# Reshaping a nanobody against a staphylococcal SarA/Rot regulator

The surface this nanobody covers is mostly helical, a patch of hydrophobic side chains bordered by charged ones and by an acidic stretch of loop. It belongs to a SarA/Rot family transcriptional regulator from Staphylococcus, possibly just one domain of the protein. Every structure and every effect described here comes from a model's computation, and none has been measured.

Target: MNHTEKKIISELKKRHNLKLNDILFLHHLKTTDSRRISLHKVKQSIDFSLMEIHKSLTALTENGIIGKERSTEDERKVFITITDEQEEKMTEVLENFKILIKDTIQS

Starting nanobody: QVQLQESGGGLVQAGGSLRLSCAASGSTFSRNFMGWYRQAPGKQRELVAVIIGLITYLADSVKGRFTISRDNAKNTVYLQMDSLRPEDTAVYYCNARLIRGGFAEYWGQGTQVTVSS

The predicted pose of the binder on its target:
């Protein structure tokens, strides 16, 4: 019981090469229900520090789960992009996390 | 260091509802595992619900009857208990596990819920 949450974090790393903050970041993106999301707006709405946003954005981009692009008209504007394949992967990862909670806590 | 204070327990008739509250202090609330456990006399403490961020899990025995939620502005986690049954009678404990603090675990004092038939 005392190590249940640690086991969940360890399994996230093994199964998806992700940390818990990355799952929370993905969940936030999914709730926007958009395929092109302003990073500026994410910074205003998510309960993360700028360092935490940078770490999760980097990890998720490097894992190929999301993309990012700069505006052609203003390179300071960054958007998070989500393809159909990436949307399916995001949904799979989030559902697998819920199953992991169930399986780990109830075992 | 985190302090947890439960409230909202009491005596209620079967089929009734109660809302438990767990106020947290002293840490970043939204990124920790928060949950509710219960312990009936002579039984082991069992998990009822977990919330992390806005992702939730409910034990099968309470699924469809209980809901866990949070209010970040108040640093409070709620357990809405509907369609209560005598077997839900227990002391309900709020729990927090701090991911950044080496998974340090904190418990509230507990609040009694008694469901009469």

Numbering runs sequentially along each chain, without an antibody scheme. Each mutant is built on the best design so far, the incumbent, and compared with it. Residues belong to the nanobody unless identified as the target's.

## 1. Val50Phe

Val50, in CDR2, rests against target Ile105. Replacing it with phenylalanine is predicted to boost binding, and the mutant becomes the incumbent. The ring keeps that contact and adds target Lys98, Ile101 and Lys102, probably covering helix surface that valine cannot reach. Nearby, Phe33 trades target Glu5 and Ile8 for Ile105.

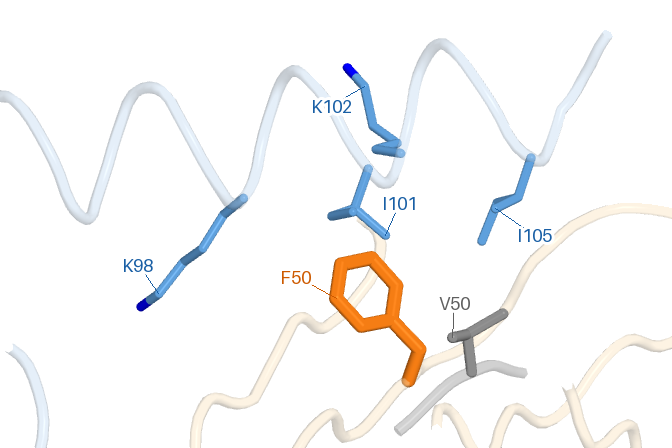
Val50Phe beside target Lys98, Ile101, Lys102 and Ile105, with the old side chain in gray, the new one in orange and target residues in blue. Only one of the repeated predictions is pictured each time, with dashes for its possible hydrogen bonds; a bond that most other predictions lack is treated as absent in the text.

## 2. Arg100Ser

In the incumbent, Arg100 of CDR3 hydrogen-bonds to target Asn21. With serine there, predicted affinity holds about level, so the incumbent stays. Serine makes no lasting contact with the target, which suggests that the hydrogen bond contributes little.

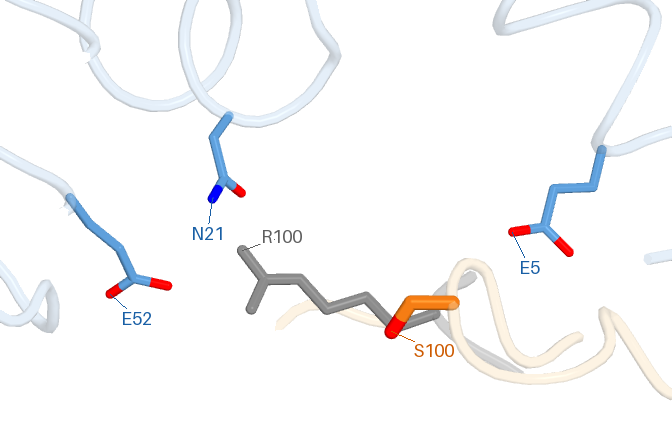
Arg100Ser with target Glu5, Asn21 and Glu52.

## 3. Arg97Tyr

Another CDR3 arginine, Arg97, lies against target Ile105. Tyrosine is disfavored by the calculation and is dropped. It touches target Thr4 instead, perhaps because a rigid ring cannot follow the path of arginine's long, flexible chain.

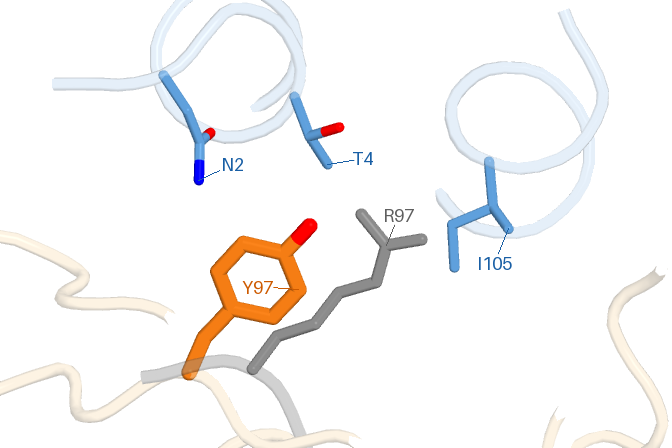
Arg97Tyr with target Asn2, Thr4 and Ile105.

## 4. Gly53Arg

Gly53, in CDR2, only grazes target Leu24. Arginine here is expected to reduce affinity, and glycine remains. The new side chain merely brushes target Ile46 and Asp47, while Arg31 loses target Leu24 and Ile52 loses target Leu20. It seems to disturb its neighbors' packing without supplying much of its own.

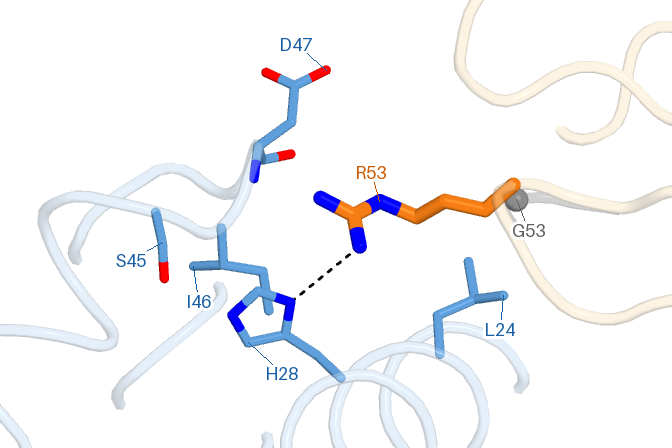
Gly53Arg with target Leu24, His28, Ile46 and Asp47.

## 5. Ile55Met

Ile55 of CDR2 nestles against target His27, Phe97 and Lys98. Methionine leaves predicted binding essentially unchanged and is not adopted. It meets the same three residues, so its flexible hydrophobic chain can apparently stand in for isoleucine.

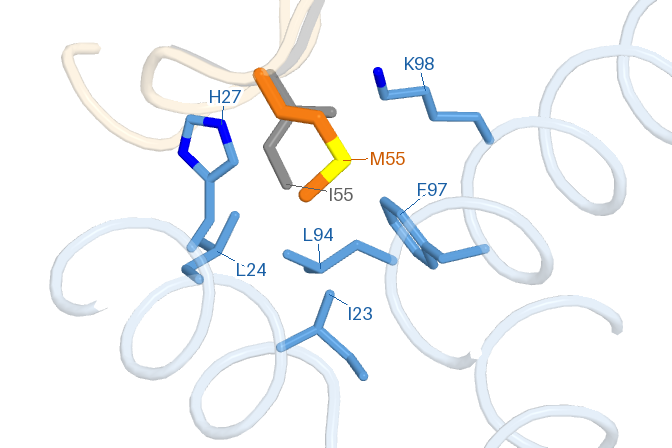
Ile55Met among target His27, Phe97 and Lys98.

## 6. Arg100Lys

This substitution keeps the positive charge of Arg100, the hydrogen-bonding partner of target Asn21. The calculation is indifferent to the swap, and arginine stays. Lysine loses the bond and only skims target Glu52. Together with the serine result, this points to a tolerant position.

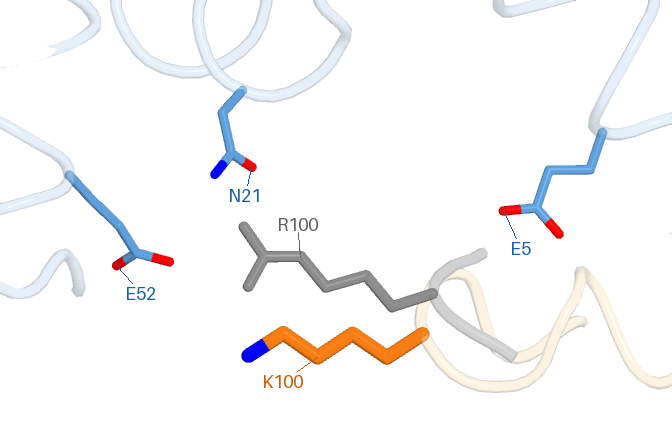
Arg100Lys with target Glu5, Asn21 and Glu52.

## 7. Leu54Gly

Leu54, in CDR2, makes only glancing contact with target His27. Predicted affinity rises when it becomes glycine, and this mutant takes over as incumbent. The contact remains just as faint, so it does not explain the gain. Glycine may relieve crowding or let the loop turn more comfortably.

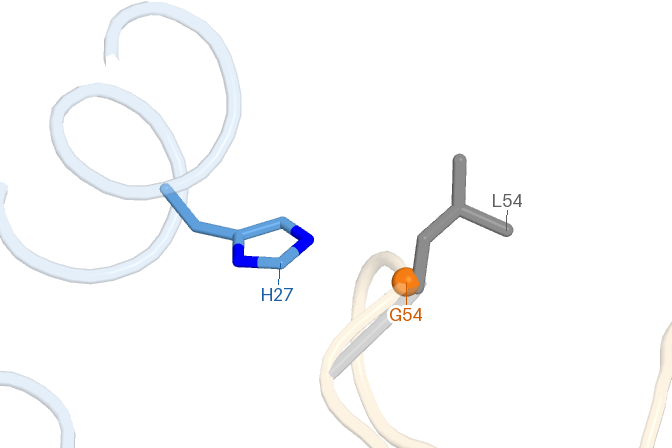
Leu54Gly next to target His27.

## 8. Ile55Leu

Ile55, still against target His27, Phe97 and Lys98, is exchanged for its isomer. Leucine is computed to be unfavorable and is set aside. Its partners are the same, leaving no obvious cause. Since methionine is tolerated, the site may be sensitive to where a side chain branches.

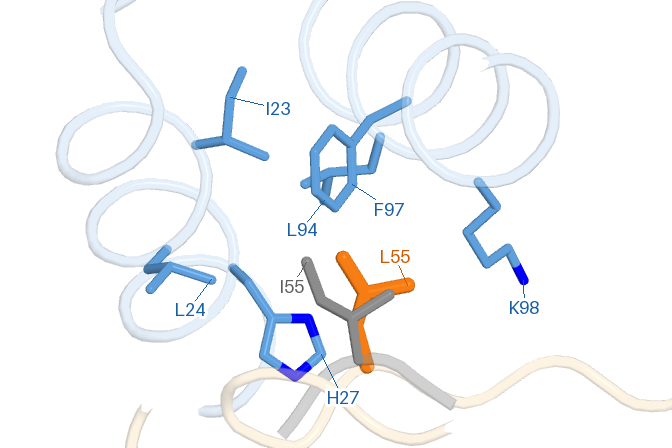
Ile55Leu among target His27, Phe97 and Lys98.

## 9. Gly53Phe + Leu98Ile + Phe103Leu

Gly53 sits just within reach of target Leu24 and His27. In CDR3, Leu98 has no consistent target partner, and Phe103 leans on target Glu5 and Ile8. The combination is predicted to diminish binding sharply, so none of it is kept.

Phe53 settles on target Leu24, Ile98 grazes target Asn2, and Leu103 contacts Asn2 in place of the helix. Arg31 also loses target Leu24, and Ile99 loses target Leu20. The lost hydrophobic packing is a plausible cause, but no single substitution can be blamed.

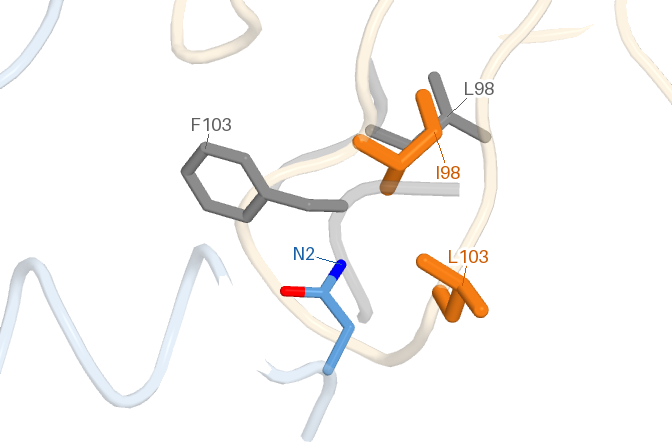
Phe103Leu and Leu98Ile near target Asn2, with the old binder overlaid on the new pose.

## 10. Gly53Tyr + Thr56Ile + Ile99Val

Gly53 lightly touches target Leu24 and His27, Thr56 in CDR2 brushes target Lys98, and Ile99 in CDR3 presses on target Leu20. This trio is expected to enhance affinity, and all three enter the incumbent.

Tyr53 lies against target Leu24, Asp47 and Phe48 and hydrogen-bonds to the Asp47 backbone. Ile56 forms a backbone hydrogen bond with target Lys98, while Val99 keeps target Leu20. Elsewhere, Tyr37 gains a hydrogen bond to the backbone of target Ile105, and Ile52 packs against target Leu24. Tyrosine's ring and hydroxyl look suited to a spot where helix meets loop, although the credit belongs to the set.

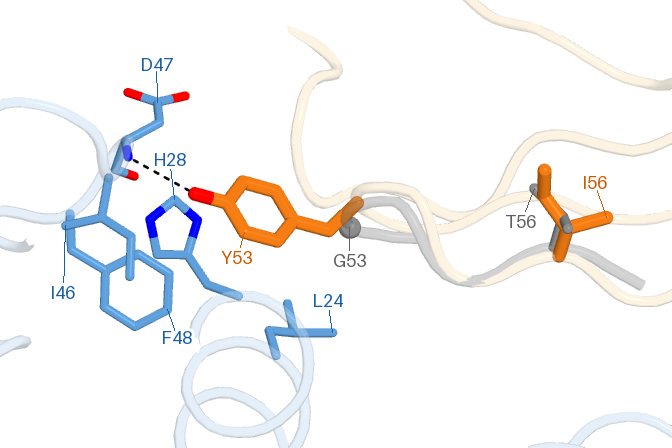
Gly53Tyr and Thr56Ile, with target Leu24, Asp47 and Phe48.

## 11. Phe50Val

Phe50 now covers target Ile101, Lys102 and Ile105. On returning it to valine, predicted affinity falls steeply, and phenylalanine stays. Valine reaches both isoleucines but misses the lysine. Leu47 also loses target Lys102, Tyr53 loses target Phe48, and Phe103 loses a backbone hydrogen bond to target Asn2, while Phe33 gains target Ile8. The ring probably helps seat the whole interface.

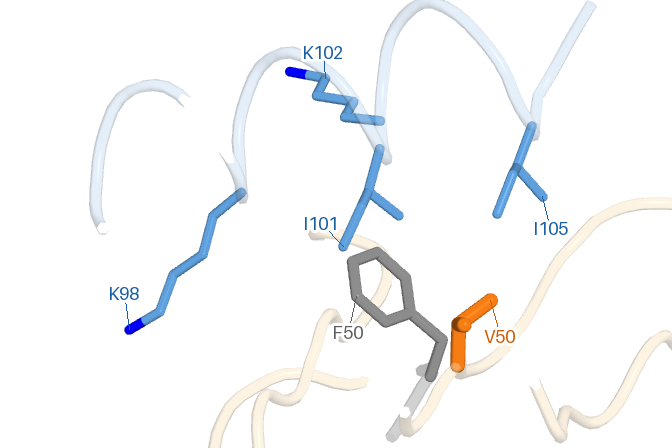
Phe50Val beside target Lys98, Ile101, Lys102 and Ile105.

## 12. Gly54Ile

Gly54 has only marginal contact with target His27. Isoleucine is strongly disfavored by the calculation and goes no further. It packs against target His27 and His28, and Tyr53 gains a hydrogen bond to His28 but leaves target Phe48. Glycine has now outperformed both leucine and isoleucine, suggesting that bulk here distorts the loop even when it adds contacts.

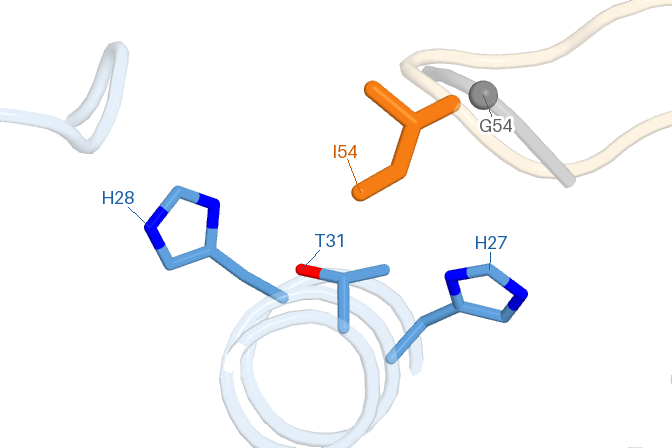
Gly54Ile with target His27, His28 and Thr31.

## 13. Asn32Asp

Asn32, in CDR1, has no stable contact with the target. Aspartate is computed to be favorable, making this mutant the incumbent. It has no target partner either, and the only contact change is that Phe50 lets go of target Lys102. The contacts leave this gain unexplained, though an effect on loop shape or overall charge is possible.

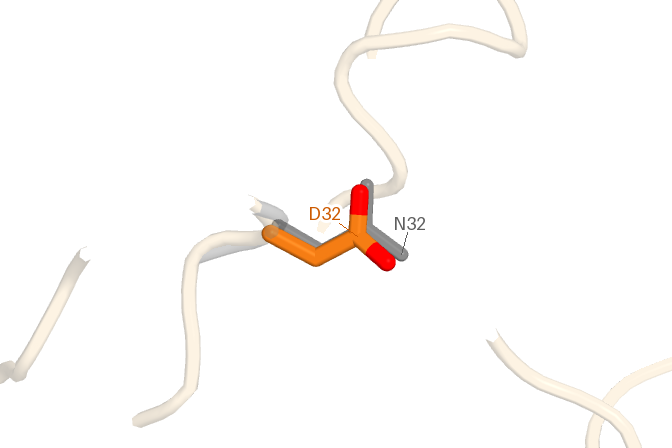
Asn32Asp, with no target residue close enough to be drawn.

## 14. Arg31Asp + Ile56Phe + Phe103Val

Arg31 of CDR1 packs against target Leu24 and Phe48, hydrogen-bonds to the backbone of target Asp47 and forms a salt bridge with target Glu52. Ile56 has its backbone bond to target Lys98. Phe103 has one to target Asn2 and rests on target Glu5 and Ile8. Together, the substitutions are expected to reduce affinity greatly, and the incumbent stands.

Asp31 loses all steady contact, Phe56 keeps the backbone bond, and Val103 touches only target Asn2. The nanobody shifts, with Tyr37, Leu47 and Phe50 all losing target Ile105, though a few contacts form elsewhere. An acid facing an acidic patch and a missing ring at 103 are both suspects, but their effects cannot be separated.

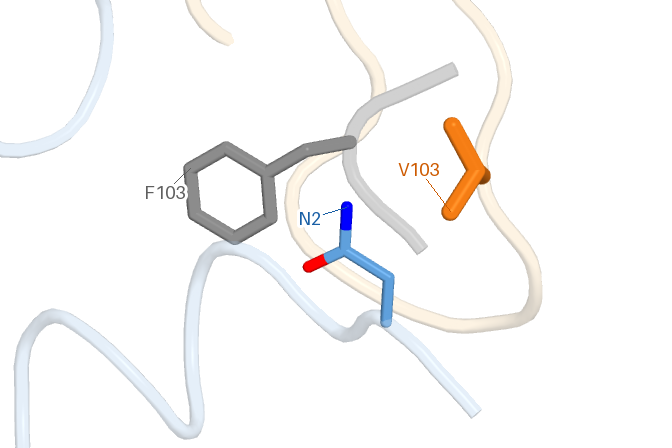
Phe103Val near target Asn2, with the old binder overlaid on the new pose.

## 15. Tyr57Glu

Tyr57, in CDR2, lies along target Lys102. Glutamate makes little difference to predicted binding, so tyrosine is retained. Glu57 barely reaches target Lys98 and Lys102, and Ile56 loses its backbone bond. Meanwhile, target Lys102 gains packing from Phe50 and a salt bridge from Asp60, but comes close to the like-charged Lys63. These gains and losses may simply cancel.

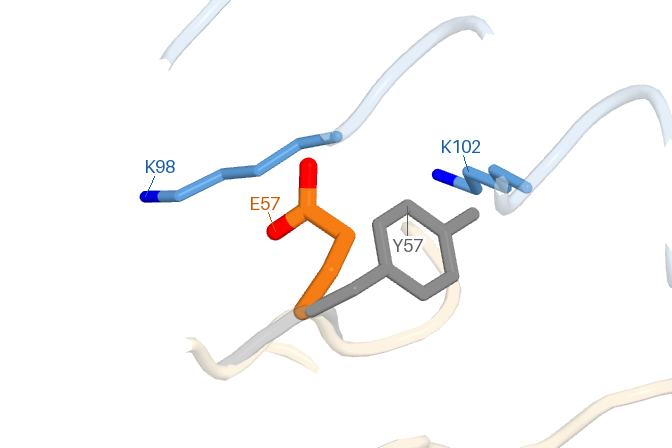
Tyr57Glu with target Lys98 and Lys102.

## 16. Tyr57Trp + Arg97His + Ala104Gly

Tyr57 contacts target Lys102, Arg97 contacts target Ile105, and Ala104 in CDR3 grazes target Asn2. Predicted affinity falls a long way with these three substitutions, and they are discarded.

Trp57 and Gly104 keep their predecessors' partners, while His97 moves to target Thr4. Phe50 trades target Ile105 for Lys98 and Lys102, and Phe33 picks up Ile105. Ile52 loses target Leu24, and Arg100 loses a salt bridge to target Glu52. His97 echoes the earlier tyrosine, which makes it a suspect, though it is not tested alone.

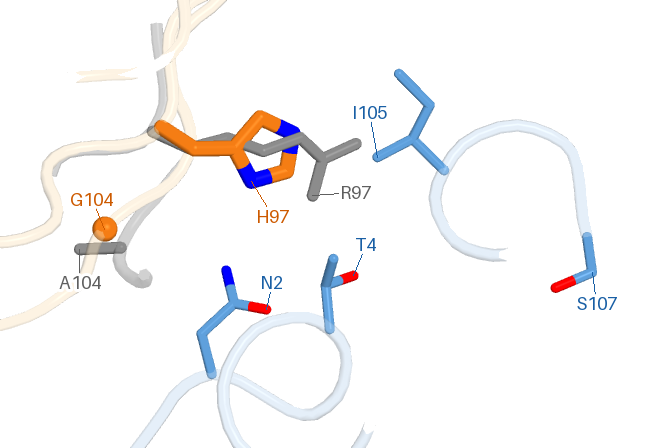
Arg97His and Ala104Gly, with target Asn2, Thr4, Ile105 and Ser107.

## What this target wants from a binder

The best design is mutant 13, carrying Asn32Asp + Val50Phe + Gly53Tyr + Leu54Gly + Thr56Ile + Ile99Val. Its modelled interface is confident, and its predicted binding is far better than the starting nanobody's.

Final nanobody: QVQLQESGGGLVQAGGSLRLSCAASGSTFSRDFMGWYRQAPGKQRELVAFIIYGIIYLADSVKGRFTISRDNAKNTVYLQMDSLRPEDTAVYYCNARLVRGGFAEYWGQGTQVTVSS

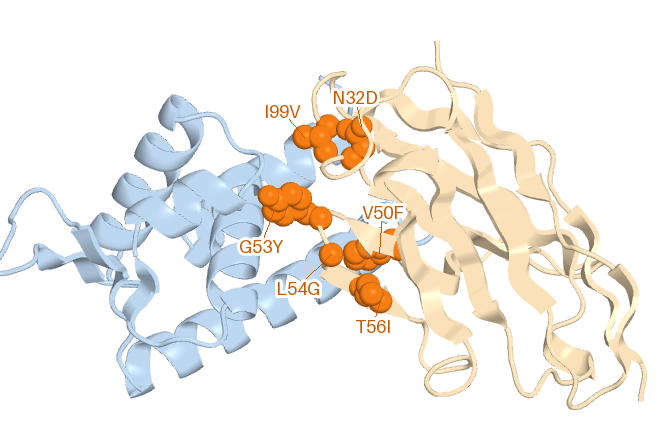
The final complex, with the target in pale blue, the nanobody in pale orange and side chains that differ from the start as orange spheres.

The predictions favor a hydrophobic center built on CDR2. The clearest preferences are an aromatic ring at 50, over target Ile101 and Ile105, and glycine at 54. Ile52 and Val99 cover target Leu20, while position 55 takes isoleucine or methionine against target His27, Phe97 and Lys98. Tyr53, supported only as part of a trio, links target Leu24 to the loop at Asp47 and Phe48.

At the edges, the favored design keeps Arg31 facing target Asp47 and Glu52, Arg97 on target Ile105, and Phe103 on target Glu5 and Ile8, though positions 31 and 103 are never changed alone. Framework residues Tyr37 and Leu47 also hold target Ile105. Aspartate is favored at 32 without touching the target, and positions 57 and 100 appear forgiving.

The calculations argue against valine at 50, arginine at 53, bulky aliphatic side chains at 54, leucine at 55 and tyrosine at 97. They also counsel caution with added contacts that cost a neighboring residue its packing.